The target is a bacterial FlgD Ig-like domain-containing protein.

Target sequence: MKRYAWAVLGLGLRAAGAAVSGAWGQTPPPVVELKQNYPNPFNPATTIPFALSGELFANGHRPRVTLKIYNVLAQLVVVPILQGTGEPLDNLELTCSSPSGCAYSAYWDGNVPRTGEQAASGVYLYQLTVDGRRYTKKMIVMK

Starting antibody Fv, numbered sequentially along each chain: VH: QVQLQESGPGLVKPSETLSLTCTVSGGSISSSNYTWTWIRQSPGKGLEWIGHIYHSGKTNYNPSLKSRLTISIDTSKTQFSLKLSSVTAADTAIYYCVRVAQNLHLDIWGQGTMVTVSS VL: DIQMTQSPSSLSASVGDRVTITCQASQDISDFLNWYQQKPGKAPKLLIYDADKLQTGVPSRFSGSGSGTDFTFTISSLQPEDIATYFCQHGLGLLSAFGGGTKVEIK

Predicted starting complex, target first:
Amino acid sequence: MKRYAWAVLGLGLRAAGAAVSGAWGQTPPPVVELKQNYPNPFNPATTIPFALSGELFANGHRPRVTLKIYNVLAQLVVVPILQGTGEPLDNLELTCSSPSGCAYSAYWDGNVPRTGEQAASGVYLYQLTVDGRRYTKKMIVMK
Amino acid sequence: QVQLQESGPGLVKPSETLSLTCTVSGGSISSSNYTWTWIRQSPGKGLEWIGHIYHSGKTNYNPSLKSRLTISIDTSKTQFSLKLSSVTAADTAIYYCVRVAQNLHLDIWGQGTMVTVSS
Amino acid sequence: DIQMTQSPSSLSASVGDRVTITCQASQDISDFLNWYQQKPGKAPKLLIYDADKLQTGVPSRFSGSGSGTDFTFTISSLQPEDIATYFCQHGLGLLSAFGGGTKVEIK
Repeated sequence: MKRYAWAVLGLGLRAAGAAVSGAWGQTPPPVVELKQNYPNPFNPATTIPFALSGELFANGHRPRVTLKIYNVLAQLVVVPILQGTGEPLDNLELTCSSPSGCAYSAYWDGNVPRTGEQAASGVYLYQLTVDGRRYTKKMIVMK
Repeated sequence: QVQLQESGPGLVKPSETLSLTCTVSGGSISSSNYTWTWIRQSPGKGLEWIGHIYHSGKTNYNPSLKSRLTISIDTSKTQFSLKLSSVTAADTAIYYCVRVAQNLHLDIWGQGTMVTVSS
Repeated sequence: DIQMTQSPSSLSASVGDRVTITCQASQDISDFLNWYQQKPGKAPKLLIYDADKLQTGVPSRFSGSGSGTDFTFTISSLQPEDIATYFCQHGLGLLSAFGGGTKVEIK
């Protein structure tokens, strides 16, 4: 279920995706929405959805997107692929023809390229970077 | 305007190889923004994803067909192809080639080509 | 693998009627659920993407709702040109799957 809110007036307000008890939010959808991975917890694979609003593509701009997964020691574990193209999300240009924006999905099969083994059980962080701006969430591998 | 057109024999004998080509016109097949896909439709199974190929040549196949299936891409001819070996009557279907966008939309479909497997 | 269960398999309705079609996914697919219309002899055409978003050029009488495992497609006022088979499809993961389809006819 998606919730929309309008921005309250004024320069410097940011979109918030949370509804407050007893009232619908007025903040518009965020320009970049990094969603919770699914499934979570997962074994062995997970999908990481994210959405980009149409304004990121204004004037023919193609945002550059990176997604990195880290362990709790802040060590890079993997750069997952963009589902549907198979391209690593490593400074990848995305396109969108919809004025309202587009949804995308990254895929991680749970393999750690450096070791050639499946990721161990534990907490991992995933960080989306869109045109230099960073968004972070955590996920749980449970073997 | 990008267009996809399937071509190949409409009749294939049992145990032989079904071979289809999709010709892409009005655009490039070498873009990393798209995935080139085969989907078939039969009365018994409805729409069934067969497999796809990335511009890099890497493929993913439906596990039920994987042992008999080859998908390849020829960027110089702006074509991608399907070979399905050892066909039976169960492989009788309309075969579509389909372009898939970065947002997973199946955004351009070919007209479809009927393939009948019969003696 | 994620299976899609679509119901009903067919329905008949009068012009102007509200038509509702459902899909259930065998596991949570968030909002990664699309709806396609296929007229006889033609390739499927995308109507609704990401559960509830209307594709450009699609009439507003078409809508979608749901998330997770349960999804609904609605035609608010059935028109004669809406005679078609409708399919749900998920795009989550490396494997795509389609619902079995719903054939919509006019009484």

All structures and binding outcomes here are predicted, not measured.

## Variant 1

With light D31→F and light F32→G, predicted affinity is essentially unchanged, so the parent stays. Light 31 gives up its salt bridge to target K35, and light 32 no longer lies against target P49 and S105. CDR-L3 contacts also rearrange, and a new hydrogen bond from light H90 to target Y38 may offset some of the loss.

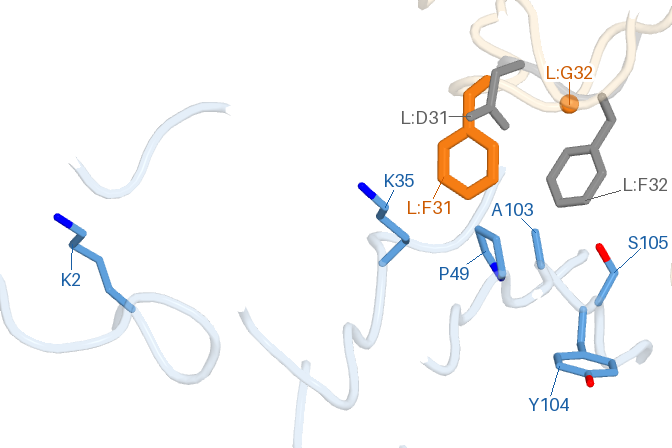
Light D31→F and F32→G near target K35, P49 and S105, with old side chains gray, new ones orange and target residues blue. In every panel, a dashed line is a polar contact in that particular model; the discussion ignores those that don't recur across predictions.

## Variant 2

Heavy S32→G with heavy Q102→L scores far below the parent. In CDR-H3, heavy Q102 nestles among target L82, T85, L94 and Y104 while hydrogen bonding to target E93 and T95. A leucine side chain cannot make those bonds, a plausible cause, though the variant has no reliable pose to check.

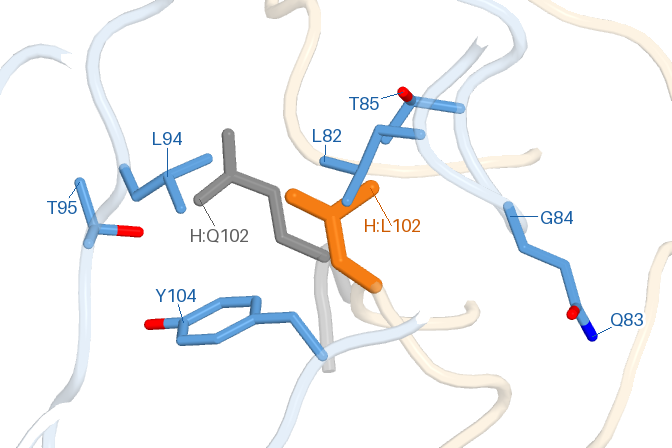
Heavy Q102→L, overlaid on the parent's pose, among target L82, L94, T95 and Y104.

## Variant 3

Light F32→K plus light G93→D is expected to be a much weaker binder. Its placement is uncertain, but in the parent, light F32 rests on target P49, and light G93 makes a backbone hydrogen bond to target Q83. Either close-fitting site may tolerate a charge poorly.

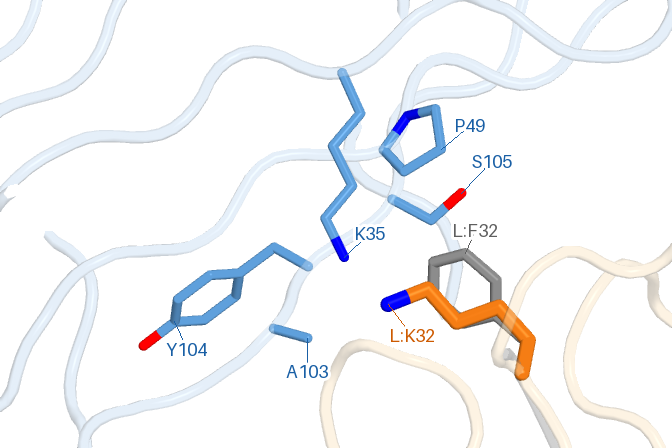
Light F32→K, overlaid on the parent's pose, near target K35, P49 and S105.

## Variant 4

After heavy L104→Q and light Q27→V, predicted affinity decreases sharply. Heavy L104 leans on target Q83 in the parent, whereas light Q27 has no consistent partner. That points toward the lost leucine packing, although no dependable complex emerges to support the idea.

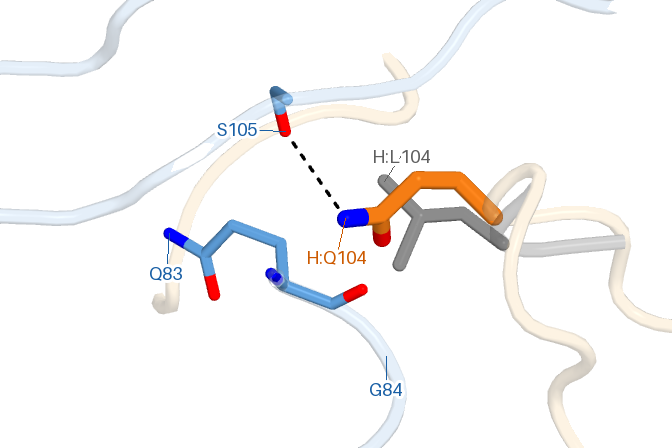
Heavy L104→Q beside target Q83, G84 and S105.

## Variant 5

Combining heavy H55→S with light L94→G scores far below the parent. Serine is probably too short to keep the histidine's hydrogen bond to target E87, and glycine has no side chain to lay against target Y107. The binding mode is unresolved, and either loss could matter.

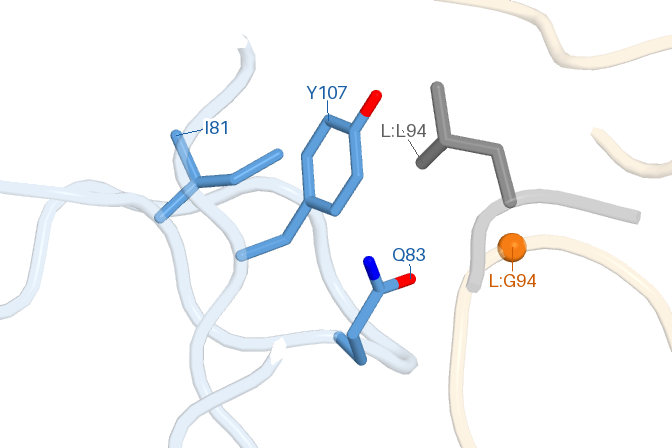
Light L94→G near target I81, Q83 and Y107.

## Variant 6

With light D50→I and light K53→W, predicted affinity decreases. These CDR-L2 positions hardly engage the target in the parent. Now the isoleucine meets target A103, and the tryptophan covers target S100 and G101. The added contacts do not explain the decline, though large hydrophobic groups may stay too exposed against such small residues.

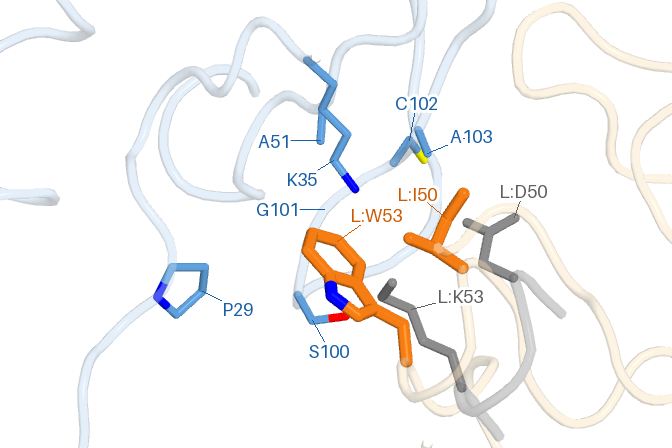
Light D50→I and K53→W facing target S100, G101 and A103.

## Variant 7

Light Q27→Y with light F32→P is expected to be a weaker binder. Proline removes the ring that meets target P49 and S105 and could distort CDR-L1, while light Q27 has no stable contact to lose. Without a trustworthy pose, this reading is tentative.

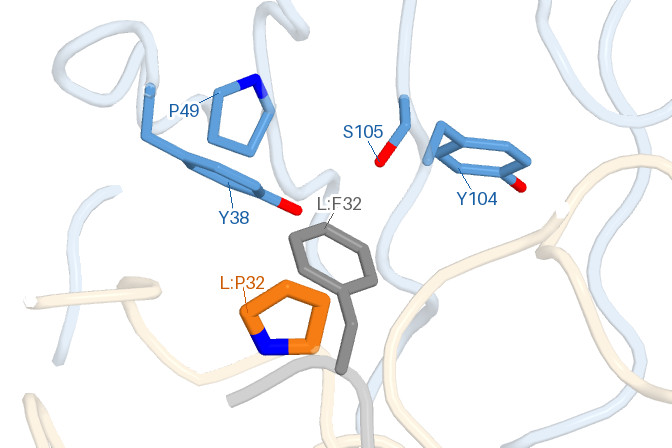
Light F32→P near target Y38, P49 and S105.

## Variant 8

Heavy Y54→F and light L92→V together score far below the parent. Heavy Y54 normally lies along target T85 and G86, and light L92 against target T47. Both changes are conservative, yet the complex can no longer be placed reliably. The missing hydroxyl, the shorter branched side chain or both could be responsible.

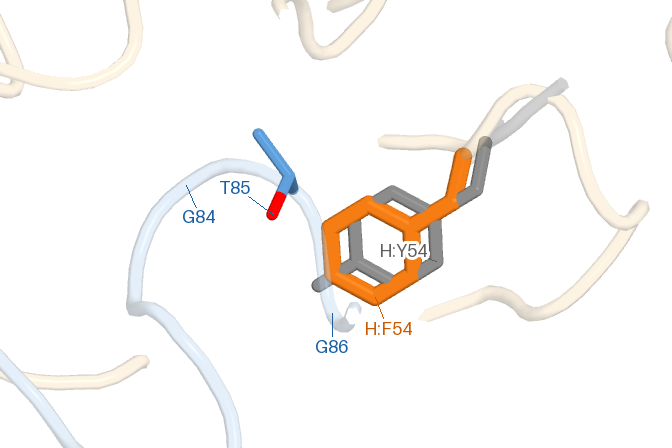
Heavy Y54→F beside target G84, T85 and G86.

## Variant 9

With heavy Y54→N and heavy N103→I, predicted affinity decreases steeply, and no convincing pose is found. Asparagine lacks the ring that covers target T85 and G86. Isoleucine replaces an amide that grazes target C102, A103 and Y104. Both replacements of heavy Y54 fare badly, suggesting a preference for tyrosine, but neither is made alone.

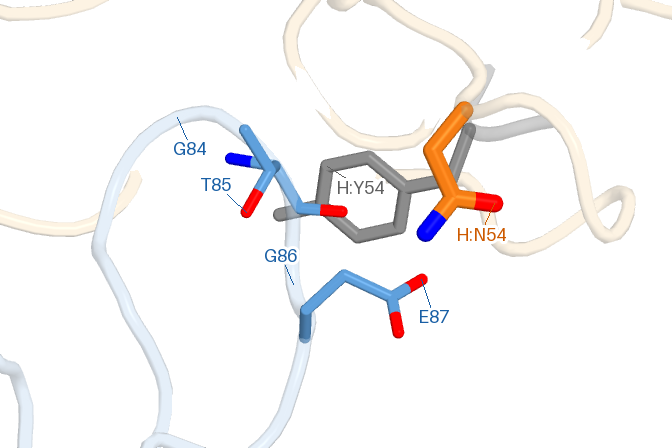
Heavy Y54→N, overlaid on the parent's pose, along target G84 to E87.

## Variant 10

Heavy S32→G with heavy A101→D scores above the parent, and both changes are carried forward. Glycine loosens the contact with target E87, and aspartate just brushes target G84, where alanine had no regular partner. The gain may be indirect, since heavy N103 now sits against target C102 and hydrogen bonds to the backbone of target A103. Variant 2 shares the glycine, which casts further suspicion on heavy Q102→L there.

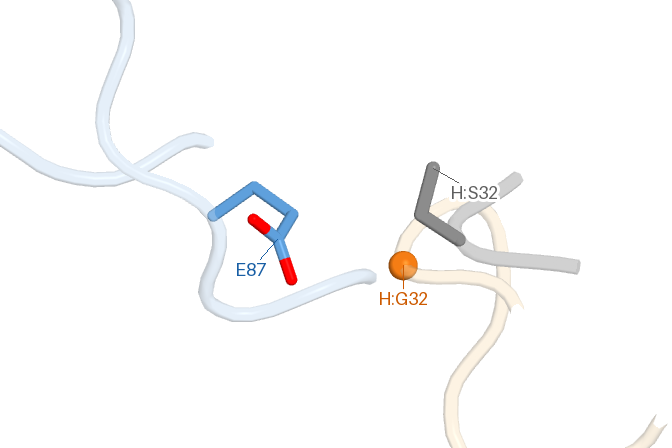
Heavy S32→G next to target E87.

## Variant 11

Heavy T35→S plus light S96→Y is expected to be a much stronger binder and becomes the parent. Serine keeps the hydrogen bonding to the backbone of target G84 but drops that to target T85. The new tyrosine only skims target Q83, from a position previously out of contact.

Elsewhere, heavy Y54 gains packing against target I81 and a hydrogen bond to the backbone of target Q83. Light I2 replaces light D28 and S30 against target Y38. The pair may let the antibody settle better around the target's 81–87 loop, though neither change can be credited alone.

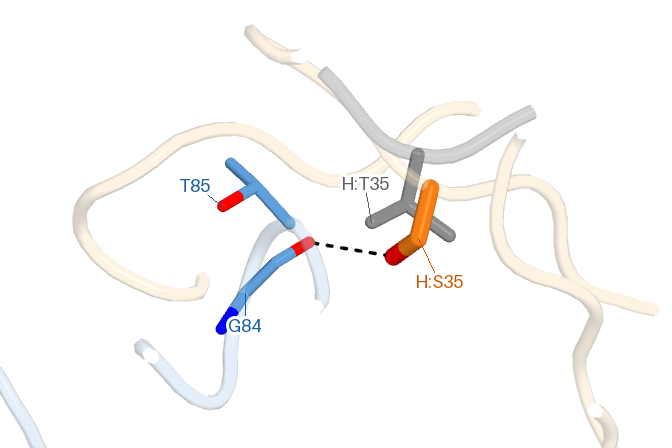
Heavy T35→S beside target G84 and T85.

## Variant 12

Heavy G32→Y and light F32→Y score level with the parent and are not kept. The heavy tyrosine presses on target E87, which glycine hardly reaches. The light tyrosine still meets target P49 and A103, and adds hydrogen bonds to the backbone of target F50 and Y104. These may only repay the cost of taking polar groups out of water.

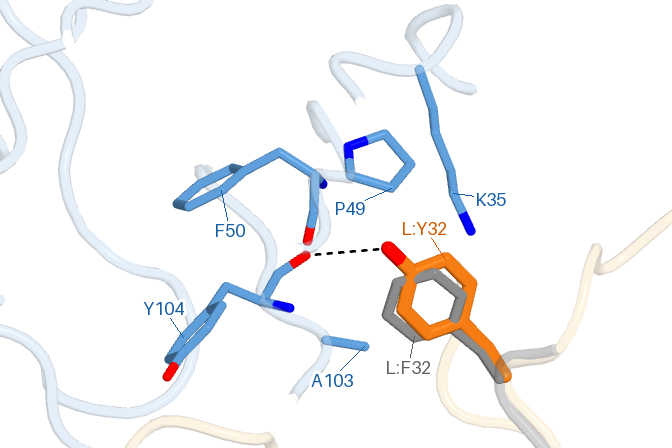
Light F32→Y near target P49, F50 and Y104, with the parent overlaid on the new pose.

## Variant 13

After heavy G32→D and heavy Q102→N, predicted affinity decreases greatly. Aspartate puts a negative charge next to target E87. Asparagine, one carbon shorter than glutamine, loses the hydrogen bonds to target E93 and T95 and most of the surrounding packing. Heavy Y54 also lets go of target I81 and Q83. Repulsion and lost reach could both contribute.

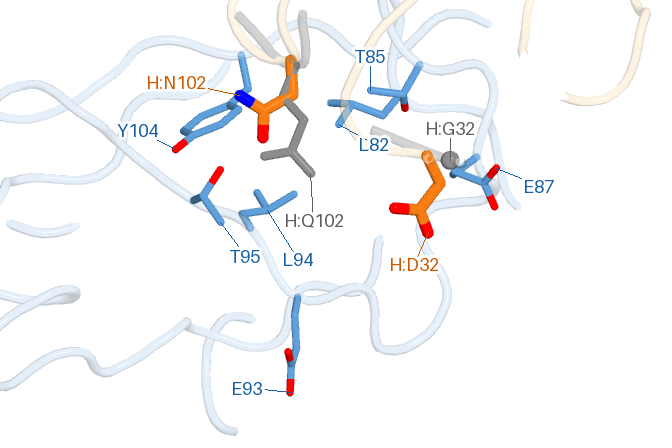
Heavy G32→D and Q102→N with target E87, E93, T95 and Y104.

## Variant 14

Light D50→Q with light K53→N leaves predicted affinity about where it is, and the parent stays. Glancing contacts become hydrogen bonds, from glutamine to the backbone of target A103 and from asparagine to target S100. Set beside variant 6, on an earlier parent, this suggests that CDR-L2 tolerates polar groups better than bulky hydrophobic ones.

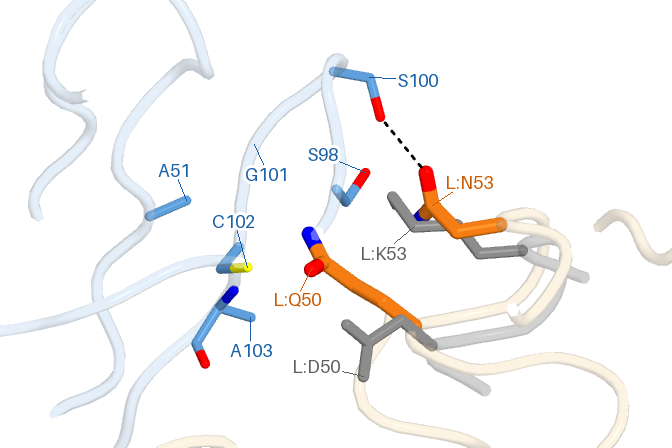
Light D50→Q and K53→N facing target S100, G101 and A103.

## Variant 15

Heavy D101→Y plus light F32→L scores far below the parent. The antibody shifts, and neither new side chain holds a lasting contact. Light 32 leaves target P49, A103 and Y104, and heavy N103 loses its bond to target A103. Extra bulk at heavy 101 or the missing light-chain ring may drive the movement.

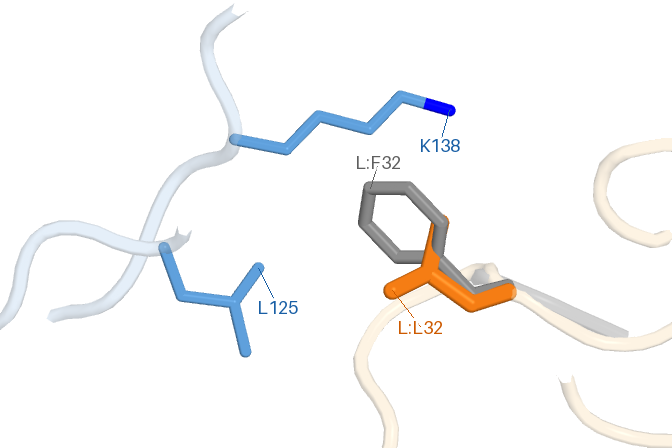
Light F32→L with target L125 and K138, the parent overlaid on the new pose.

## Variant 16

With heavy N103→T and heavy L104→R, the variant scores on a par with the parent and is not kept. Threonine stays against target C102 but lacks the bond to target A103. Arginine preserves the packing against target Q83 and adds a hydrogen bond to target S105. Heavy S35 and Y54 each lose a bond to the target backbone, so gains and losses may cancel.

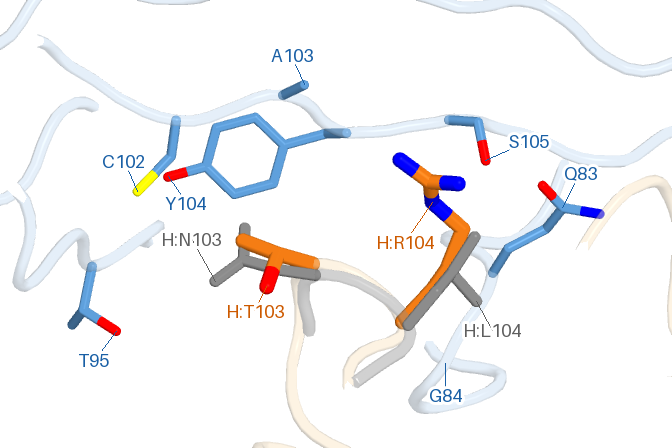
Heavy N103→T and L104→R near target Q83, C102, Y104 and S105.

## What the predictions favor

The best design is variant 11, which carries heavy S32→G, T35→S and A101→D with light S96→Y. It is expected to be a much stronger binder than the start, and its interface is modelled with confidence.

Final sequence: VH: QVQLQESGPGLVKPSETLSLTCTVSGGSISSGNYSWTWIRQSPGKGLEWIGHIYHSGKTNYNPSLKSRLTISIDTSKTQFSLKLSSVTAADTAIYYCVRVDQNLHLDIWGQGTMVTVSS VL: DIQMTQSPSSLSASVGDRVTITCQASQDISDFLNWYQQKPGKAPKLLIYDADKLQTGVPSRFSGSGSGTDFTFTISSLQPEDIATYFCQHGLGLLYAFGGGTKVEIK

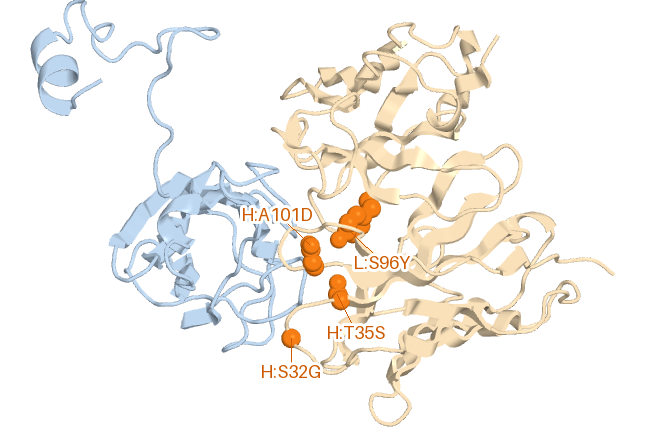
The final complex, with the target pale blue, the antibody pale orange and side chains that differ from the start as orange spheres.

The predictions favor a close fit around the target's 81–87 loop. That means a small serine at heavy 35 bonding to target G84, a tyrosine at heavy 54 supplying both ring packing and a hydrogen bond, and a histidine at heavy 55 reaching target E87. Target Q83 is held by the backbone of light G91 and G93 and by aliphatic side chains at light 94 and heavy 104, where arginine's long stem also appears to serve.

Heavy 102 seems to need both the length and the amide of glutamine to reach target E93 and T95. An aromatic ring at light 32 suits the patch around target P49, though variant 1 suggests that it and the neighboring salt bridge are not indispensable.

Because every change comes paired, the cautions are inferences: avoid acid beside target E87, bulky hydrophobic groups in CDR-L2, and shorter or less polar replacements at heavy 54 and 102. Extra contacts at the edges do not by themselves increase predicted affinity, and both improvements coincide with existing residues gaining hydrogen bonds to the target backbone.